# Mutating a minibinder against an Idiomarinaceae prolyl isomerase

The target was a peptidyl-prolyl cis-trans isomerase from Idiomarinaceae, an enzyme of the class that interconverts the cis and trans forms of peptide bonds preceding proline.

Target sequence: MKTIITLLTSFIVFFSPFSQAQVQPDNPFPTVTFVTSEGNLTVELNREAAPITVANFLRYVAKAQYNNTIFHRLVPGFVIQGGGYDAEFSDKPSYETIVNESGNGLLNTYGTIAMARERKPHTATRQFYFNLNDNTSLNPDDGDWGYAVFGRVTEGLDVLEKLAALESMPFDEKTGWRDVPANPPVLKRIEIVPQ

Starting 92-residue minibinder: MLDFSDLTGRDAVLLAYIIAYPPEISYKEQKEMMEAISQVDRDSLLDLSDPKDAKILEVFMKIIAKHGGGGSTEEQLEKALKELEELKEFVQ

Predicted complex (target, then binder):
Amino acid sequence: MKTIITLLTSFIVFFSPFSQAQVQPDNPFPTVTFVTSEGNLTVELNREAAPITVANFLRYVAKAQYNNTIFHRLVPGFVIQGGGYDAEFSDKPSYETIVNESGNGLLNTYGTIAMARERKPHTATRQFYFNLNDNTSLNPDDGDWGYAVFGRVTEGLDVLEKLAALESMPFDEKTGWRDVPANPPVLKRIEIVPQ
Amino acid sequence: MLDFSDLTGRDAVLLAYIIAYPPEISYKEQKEMMEAISQVDRDSLLDLSDPKDAKILEVFMKIIAKHGGGGSTEEQLEKALKELEELKEFVQ
């Protein structure tokens, strides 16, 4: 019986290991680029101060799990928050919660990135925010865990200012949420900058 | 399996966070552990014959004992050390 050998064409699909493998575990200050609909932000992560938070953040990045999420919450003069929802405001799946590393000595100052969470201190998963001001109320003290800062914007503060200046709806009738941007910016992807 | 004398100061930071959760210790207690660790070099192995390094273990055991779940404080520390191996893999 004849076996038909098909000519192999060039349509071989490869998984690229590039974005999944490059978390740079020996780099205390890995750098990522936030590619947004308003432009790019370069963010230096502080693995030295926030090793658990940075590892958690990078596992979302390496698996493209922030791709095409939105900045769904903008509180003018305070924070812009994202990473939890797509453009239809549907939840993105999360890994387990992580411990709150807010005792790491990093403060919620202008241009820093920190983990959003529920009321209990050890409930952060995937959502993050940028500080649009020096937000001392978000820092820990003896009675409050605060919010864990894990990096800072090193390039693209002009893009952060563009994001900060967007129109935010105090009450969004479509979602029933507060402080939703009228046209939510899209986080297209986060790229790990090669060493 | 790691034992306390095999830890660096950096490992002790991770262990402090394992101890902090799930019993959900206070921020003041977390800060106490972190202050004890701040007295030693992050990249050097802990040496229990050094009083500063022994102080770290003393503080950790005190907090474990206060928030005790099950078993002795020593058994709870051993469980935390096993979890540390997995956490070190995760944070790499």

The site combined a helical patch on the target, running from Pro51 to Arg59, with loops bearing Glu48, Val99, His122, Asp142 and Trp145. All structures and binding effects described here were computed, not measured. Each round mutated the incumbent, the best design so far, and was judged against it. Mutated positions always belong to the binder.

## Round 1: Ile25Met and Leu87Met

Ile25, in a loop, hydrogen-bonded through its backbone to target Trp145, while Leu87, in helix 4, lay against target Ile52. Predicted binding was much weaker with the methionines, and no reliable pose emerged. Flexible, unbranched chains may have fitted less well at either position.

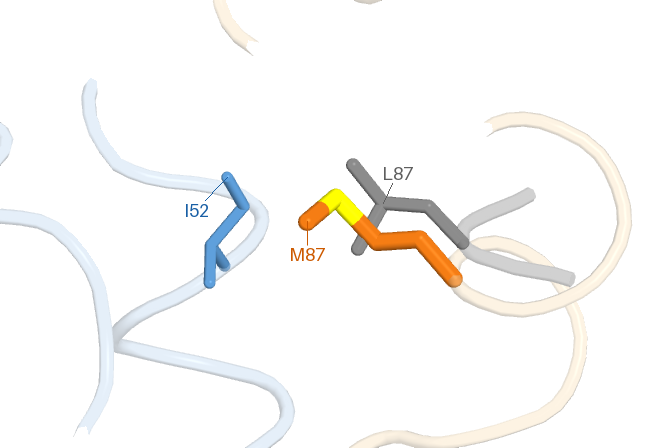
Leu87Met overlaid on the earlier pose near Ile52, with the old side chain gray, the new one orange and target residues blue. Here and below, any dashes link polar atoms that lie close in one sampled model; the discussion ignores those that don't recur across predictions.

## Round 2: Glu24Tyr and Phe90Leu

Loop residue Glu24 grazed target Lys120, Pro121 and His122; Phe90, in helix 4, rested on target Ala55, Asn56 and Arg59. The pair was predicted to be strongly deleterious. The binder could not be placed with confidence, perhaps because leucine lacks the ring's broad face.

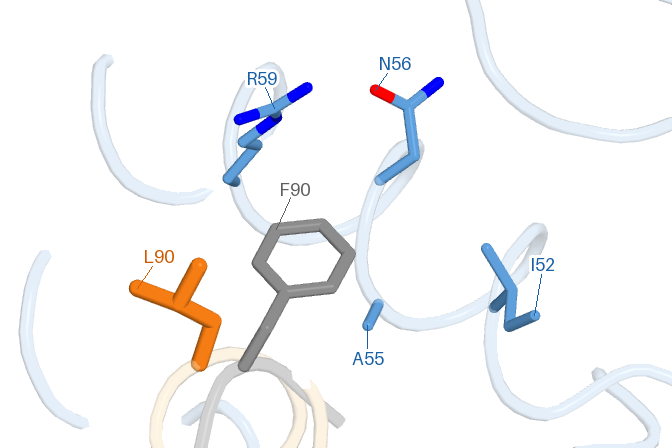
Phe90Leu overlaid on the earlier pose, with target Ile52, Ala55, Asn56 and Arg59.

## Round 3: Glu24Gln and Arg42Phe

Glu24 lay at the interface's edge, and loop residue Arg42 hydrogen-bonded to the backbone of target Glu48. This variant was expected to be a far weaker binder, and its pose was uncertain. Phenylalanine's side chain cannot donate that bond, though neutralizing Glu24 may also have mattered.

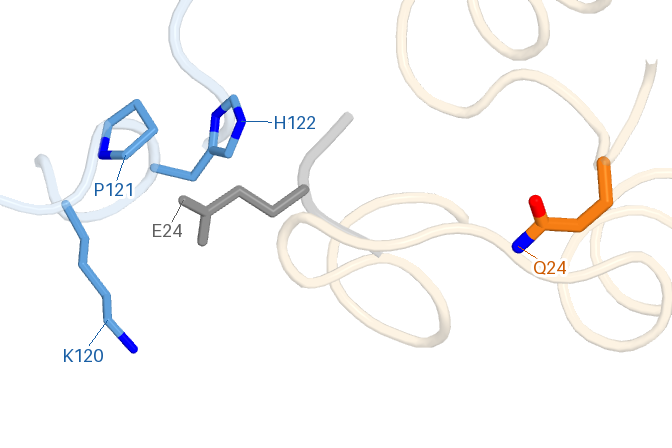
Glu24Gln overlaid on the earlier pose, with target Lys120, Pro121 and His122.

## Round 4: Tyr21Leu and Ser26Phe

Tyr21, in helix 1, hydrogen-bonded to target Thr97 and contacted Val99 and His122; loop residue Ser26 brushed target Trp145. Predicted binding became much weaker, with no dependable pose. Lost aromatic surface or a crowded loop could have been responsible.

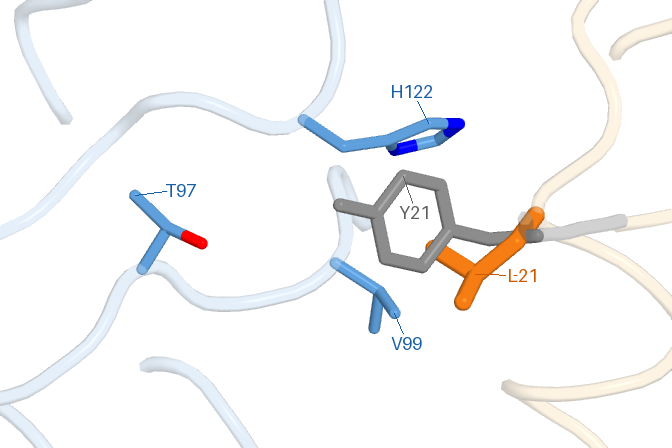
Tyr21Leu beside target Thr97, Val99 and His122.

## Round 5: Tyr17Met and Glu24Tyr

Tyr17, in helix 1, spanned target Ile52, Val99 and Glu101, whereas Glu24 was peripheral. Together the mutations were predicted to be highly deleterious. The complex was poorly defined, possibly because methionine could not reproduce tyrosine's rigid shape, although Glu24Tyr was also shared with round 2.

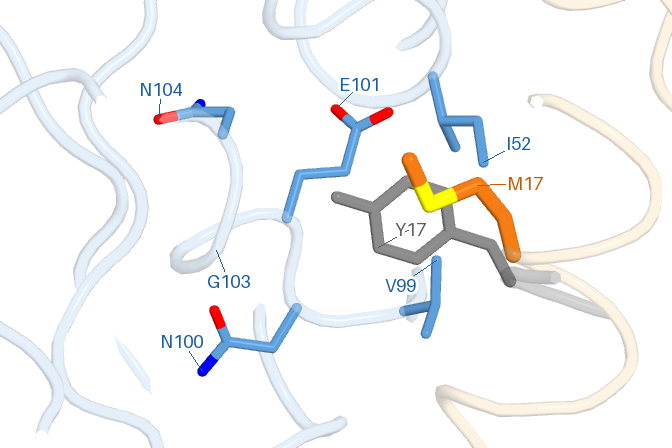
Tyr17Met overlaid on the earlier pose, with target residues including Ile52, Val99 and Glu101.

## Round 6: Tyr17Phe and Gln92Thr

Tyr17 lost only its hydroxyl, and the terminal Gln92, in faint contact with target Pro25, was shortened. A much weaker binder was expected, and no credible pose was found. The starting contacts did not explain this, since Tyr17 showed no hydrogen bond to the target.

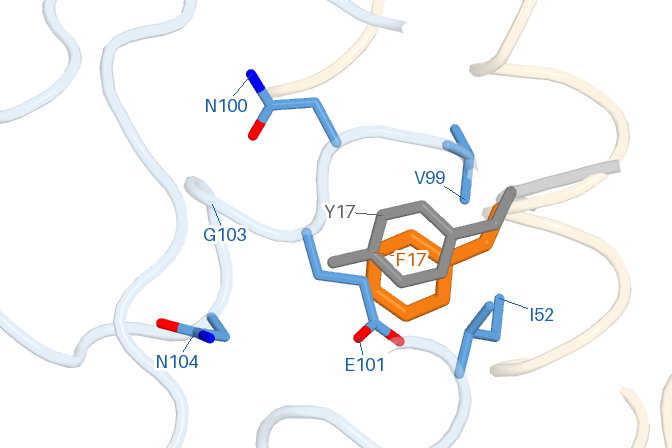
Tyr17Phe overlaid on the earlier pose, near target Ile52, Val99 and Glu101.

## Round 7: Tyr21Phe and Phe90Ala

Tyr21 had reached target Thr97, and Phe90 had covered the target helix around Asn56. Predicted binding was far weaker. The pose was unresolved; stripping position 90 to a methyl group was a plausible cause, inseparable from the change at 21.

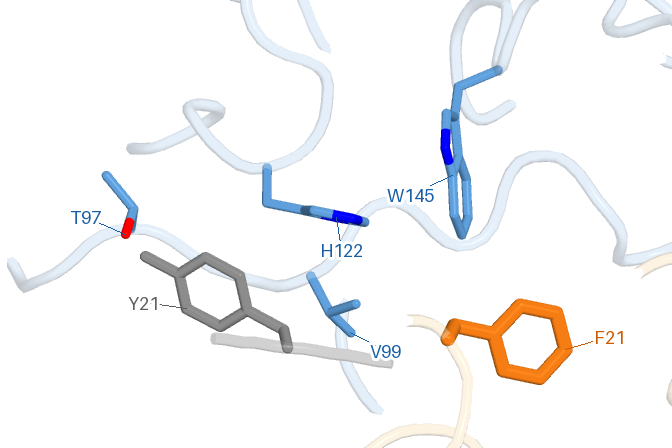
Tyr21Phe overlaid on the earlier pose, with target Thr97, Val99, His122 and Trp145.

## Round 8: Tyr17Thr and Gln92Val

Tyr17 bridged target Ile52 and the Val99 loop, while Gln92 skimmed target Pro25. The combination was predicted to be severely deleterious and gave no trustworthy pose. Threonine retains a hydroxyl but probably lacked tyrosine's reach. The starting design remained the incumbent.

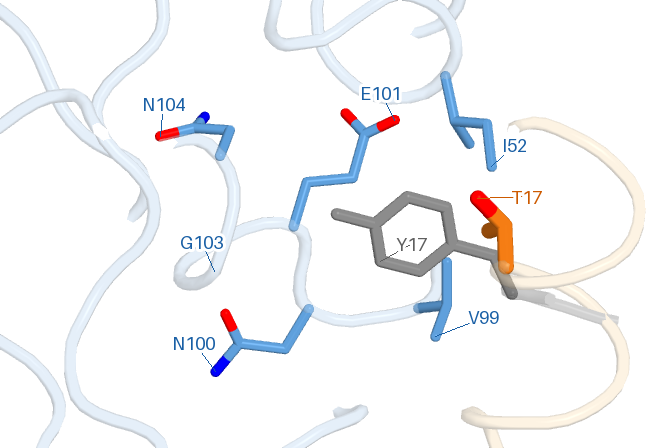
Tyr17Thr overlaid on the earlier pose, beside target Ile52, Val99 and Glu101.

## Round 9: Tyr21Trp and Gln30Ile

Tyr21 met target Thr97, Val99 and His122, and Gln30, in helix 2, leaned on target Trp145. The variant was expected to be a stronger binder and became the incumbent.

In a shifted pose, Trp21 gave up the Thr97 bond but lay against target Ile98, Val99 and His122, while Ile30 stayed on Trp145. Binder Tyr17 gained a hydrogen bond to the target's Glu101 backbone, and binder Ala20 a backbone bond to target His122. Greater nonpolar surface at either mutated position probably helped seat helix 1.

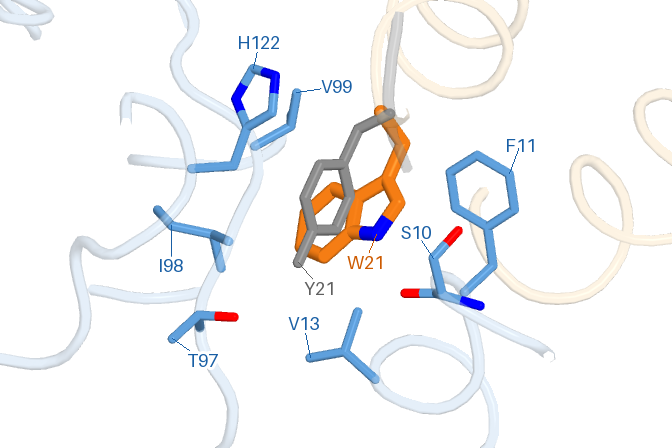
Tyr21Trp, with the old binder overlaid on the new pose, near target Thr97, Ile98, Val99 and His122.

## Round 10: Lys28Arg and Leu87Ala

Lys28, in helix 2, scarcely reached target Asp142, and Leu87 contacted target Ile52. Predicted binding was weaker. Arg28 settled against Asp142 and binder Phe90 picked up Ile52, but Ala87 kept no stable target contact, suggesting that alanine was too small.

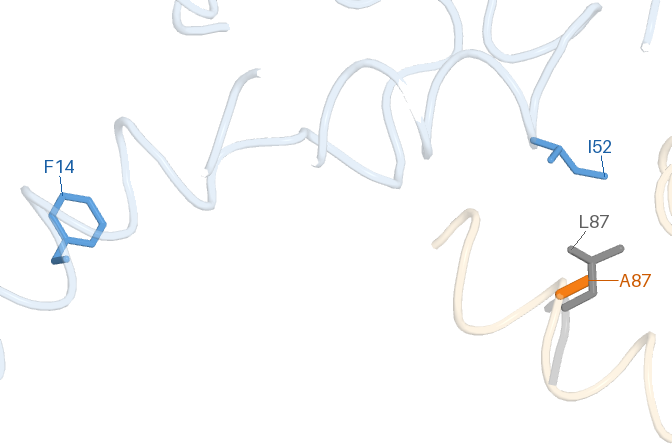
Leu87Ala with target Phe14 and Ile52.

## Round 11: Ile25Val and Leu87Val

Ile25, backbone-bonded to target Trp145, and Leu87, resting on target Ile52, were both shortened. The pair was predicted to be beneficial and was carried forward.

The pose moved again. Val25 only grazed Trp145, whereas Val87 contacted both Ile52 and Leu8 of the target's hydrophobic N-terminal helix. A compact, branched side chain may have left room for that helix, although neither mutation was tested alone.

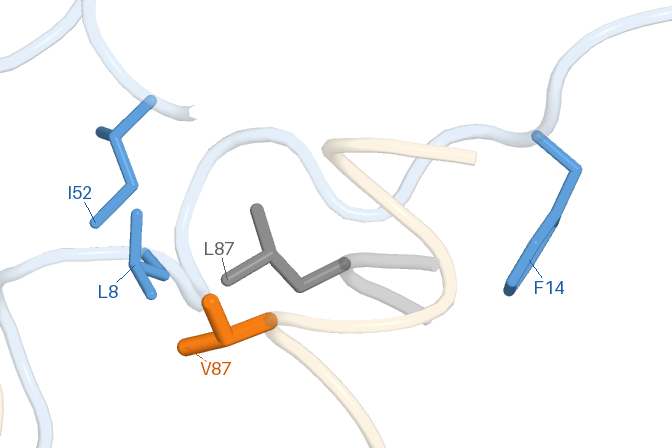
Leu87Val with target Leu8, Phe14 and Ile52.

## Round 12: Tyr17Val and Trp21Ile

In the incumbent, Tyr17 contacted target Val99 and Glu101 and hydrogen-bonded to the Glu101 and Gly103 backbone. Trp21 bonded to the target's Thr3 backbone and touched Leu7, Ile98, Val99 and His122. Predicted binding was much weaker without the rings. Both replacements retained only Val99, suggesting that hydrophobicity could not substitute for reach and hydrogen bonding.

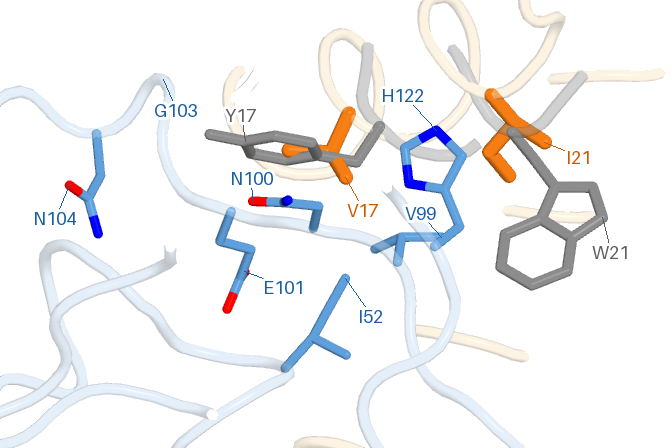
Tyr17Val and Trp21Ile with target residues including Val99, Glu101, Gly103 and His122.

## Round 13: Ile18Met and Arg42Leu

Ile18, in helix 1, sat against target Ile4, while Arg42 now only brushed target Glu48. The result was expected to be a far weaker binder. Met18 found no lasting contact, Leu42 stayed marginal, and the pose shifted, separating binder Val87 from target Ile52. Isoleucine's branched shape may have helped hold the packing together.

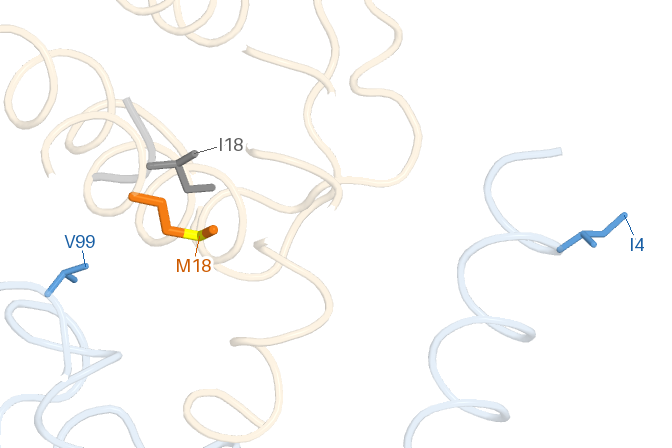
Ile18Met with target Ile4 and Val99.

## Round 14: Lys31Met and Glu86Pro

Lys31, in helix 2, formed a salt bridge with target Asp142; Glu86, in helix 4, lay on target Ile12. These mutations were predicted to be deleterious. Met31 contacted target Gly103 instead, and Pro86 just reached target Phe15. As the pose moved, binder Tyr17 lost its Gly103 bond and binder Ala20 left target Trp145. The missing charge or proline's distortion of the helix could account for this.

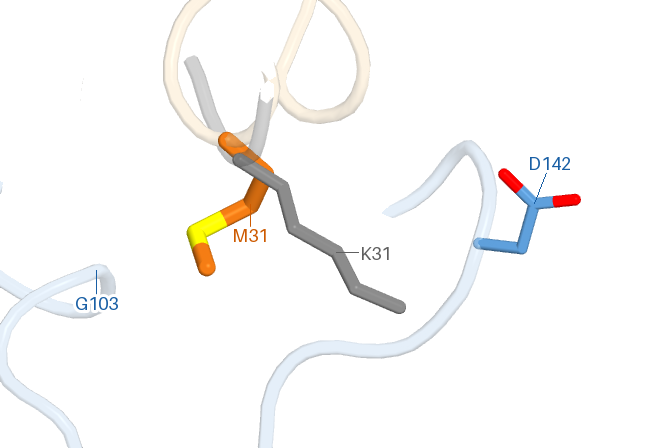
Lys31Met with target Gly103 and Asp142.

## Round 15: Met34Val and Glu83Asp

Met34, in helix 2, skirted target Gly103. Glu83, in helix 4, contacted target Ile4 and hydrogen-bonded to the Ile5 backbone. Predicted binding was far weaker. Val34 met Gly103 and binder Tyr27 gained target Asp144, but Asp83 merely grazed target Leu8, and the Tyr17 bond and Ala20 contact lost in round 14 disappeared again. Aspartate was probably too short to reach that backbone.

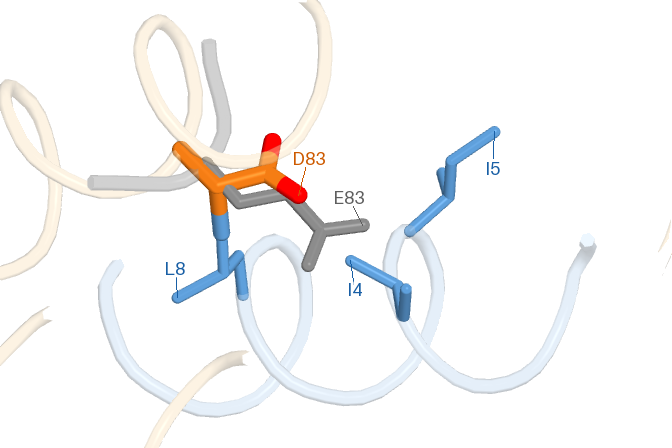
Glu83Asp with target Ile4, Ile5 and Leu8.

## Round 16: Tyr17His and Tyr27Asn

Tyr17 held the target's Glu101 loop, while Tyr27, in helix 2, spread across target Gly103, Pro140, Asp141 and Trp145. The exchange was predicted to be strongly deleterious, leaving the pose undetermined. Smaller polar side chains presumably could not cover these surfaces.

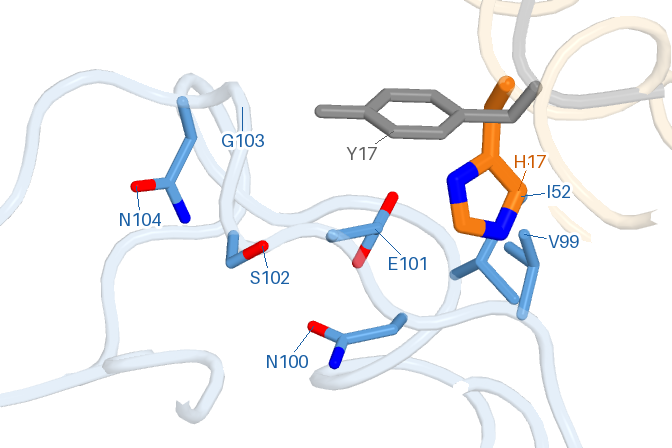
Tyr17His overlaid on the earlier pose, near target Val99, Glu101 and Gly103.

## Round 17: Val25Thr and Ser26Phe

Both loop residues touched target Trp145 only lightly. This variant was expected to be a much weaker binder and had no reliable pose. Such slight contacts did not explain the loss, but Ser26Phe had also appeared in round 4, hinting that the loop resisted bulk there.

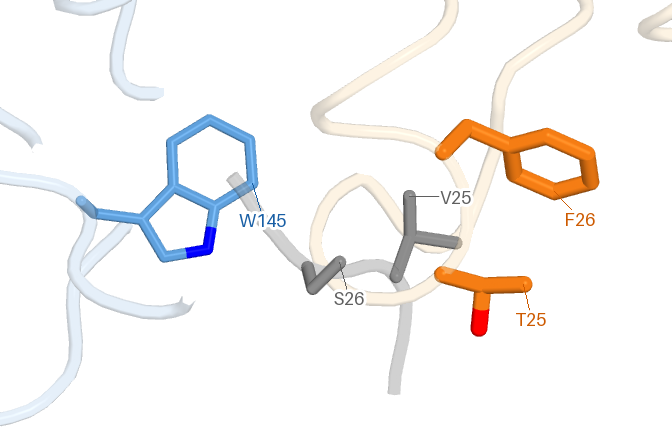
Val25Thr and Ser26Phe beside target Trp145.

## The resulting design

The round 11 design was the best overall, carrying Tyr21Trp, Ile25Val, Gln30Ile and Leu87Val. Its interface was modelled with confidence, and its predicted binding was far stronger than the starting design's.

Final sequence: MLDFSDLTGRDAVLLAYIIAWPPEVSYKEIKEMMEAISQVDRDSLLDLSDPKDAKILEVFMKIIAKHGGGGSTEEQLEKALKELEEVKEFVQ

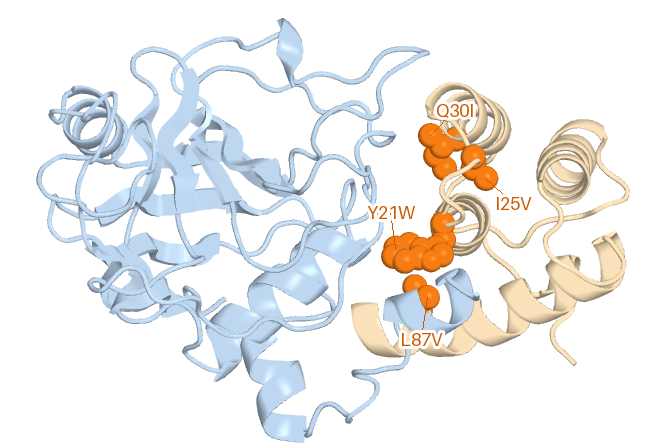
The final complex, with the target pale blue, the binder pale orange and side chains differing from the start as orange spheres.

## What the target wants

Because mutations came in pairs, individual preferences remained inferences. The predictions favored large, hydrogen-bonding aromatics against the target's Val99 loop: tyrosine at binder position 17 and tryptophan at 21. They also favored Tyr27 and nonpolar Ile30 against target Trp145, and positive charges at binder positions 10 and 31, opposite target Glu48 and Asp142.

On the target's Ile52 helix, the favored arrangement used binder Leu14, Val91, a compact Val87 and an aromatic Phe90. Binder Ile18 and the long side chain of Glu83 engaged the target's N-terminal helix, a contact that emerged only as the pose shifted.

The predictions argued against shrinking the interface aromatics, shortening Glu83, placing alanine or methionine at 87, or introducing proline into helix 4. Lightly contacting positions also called for caution: every variant that altered binder Glu24, Ser26 or Arg42 was predicted to bind far more weakly.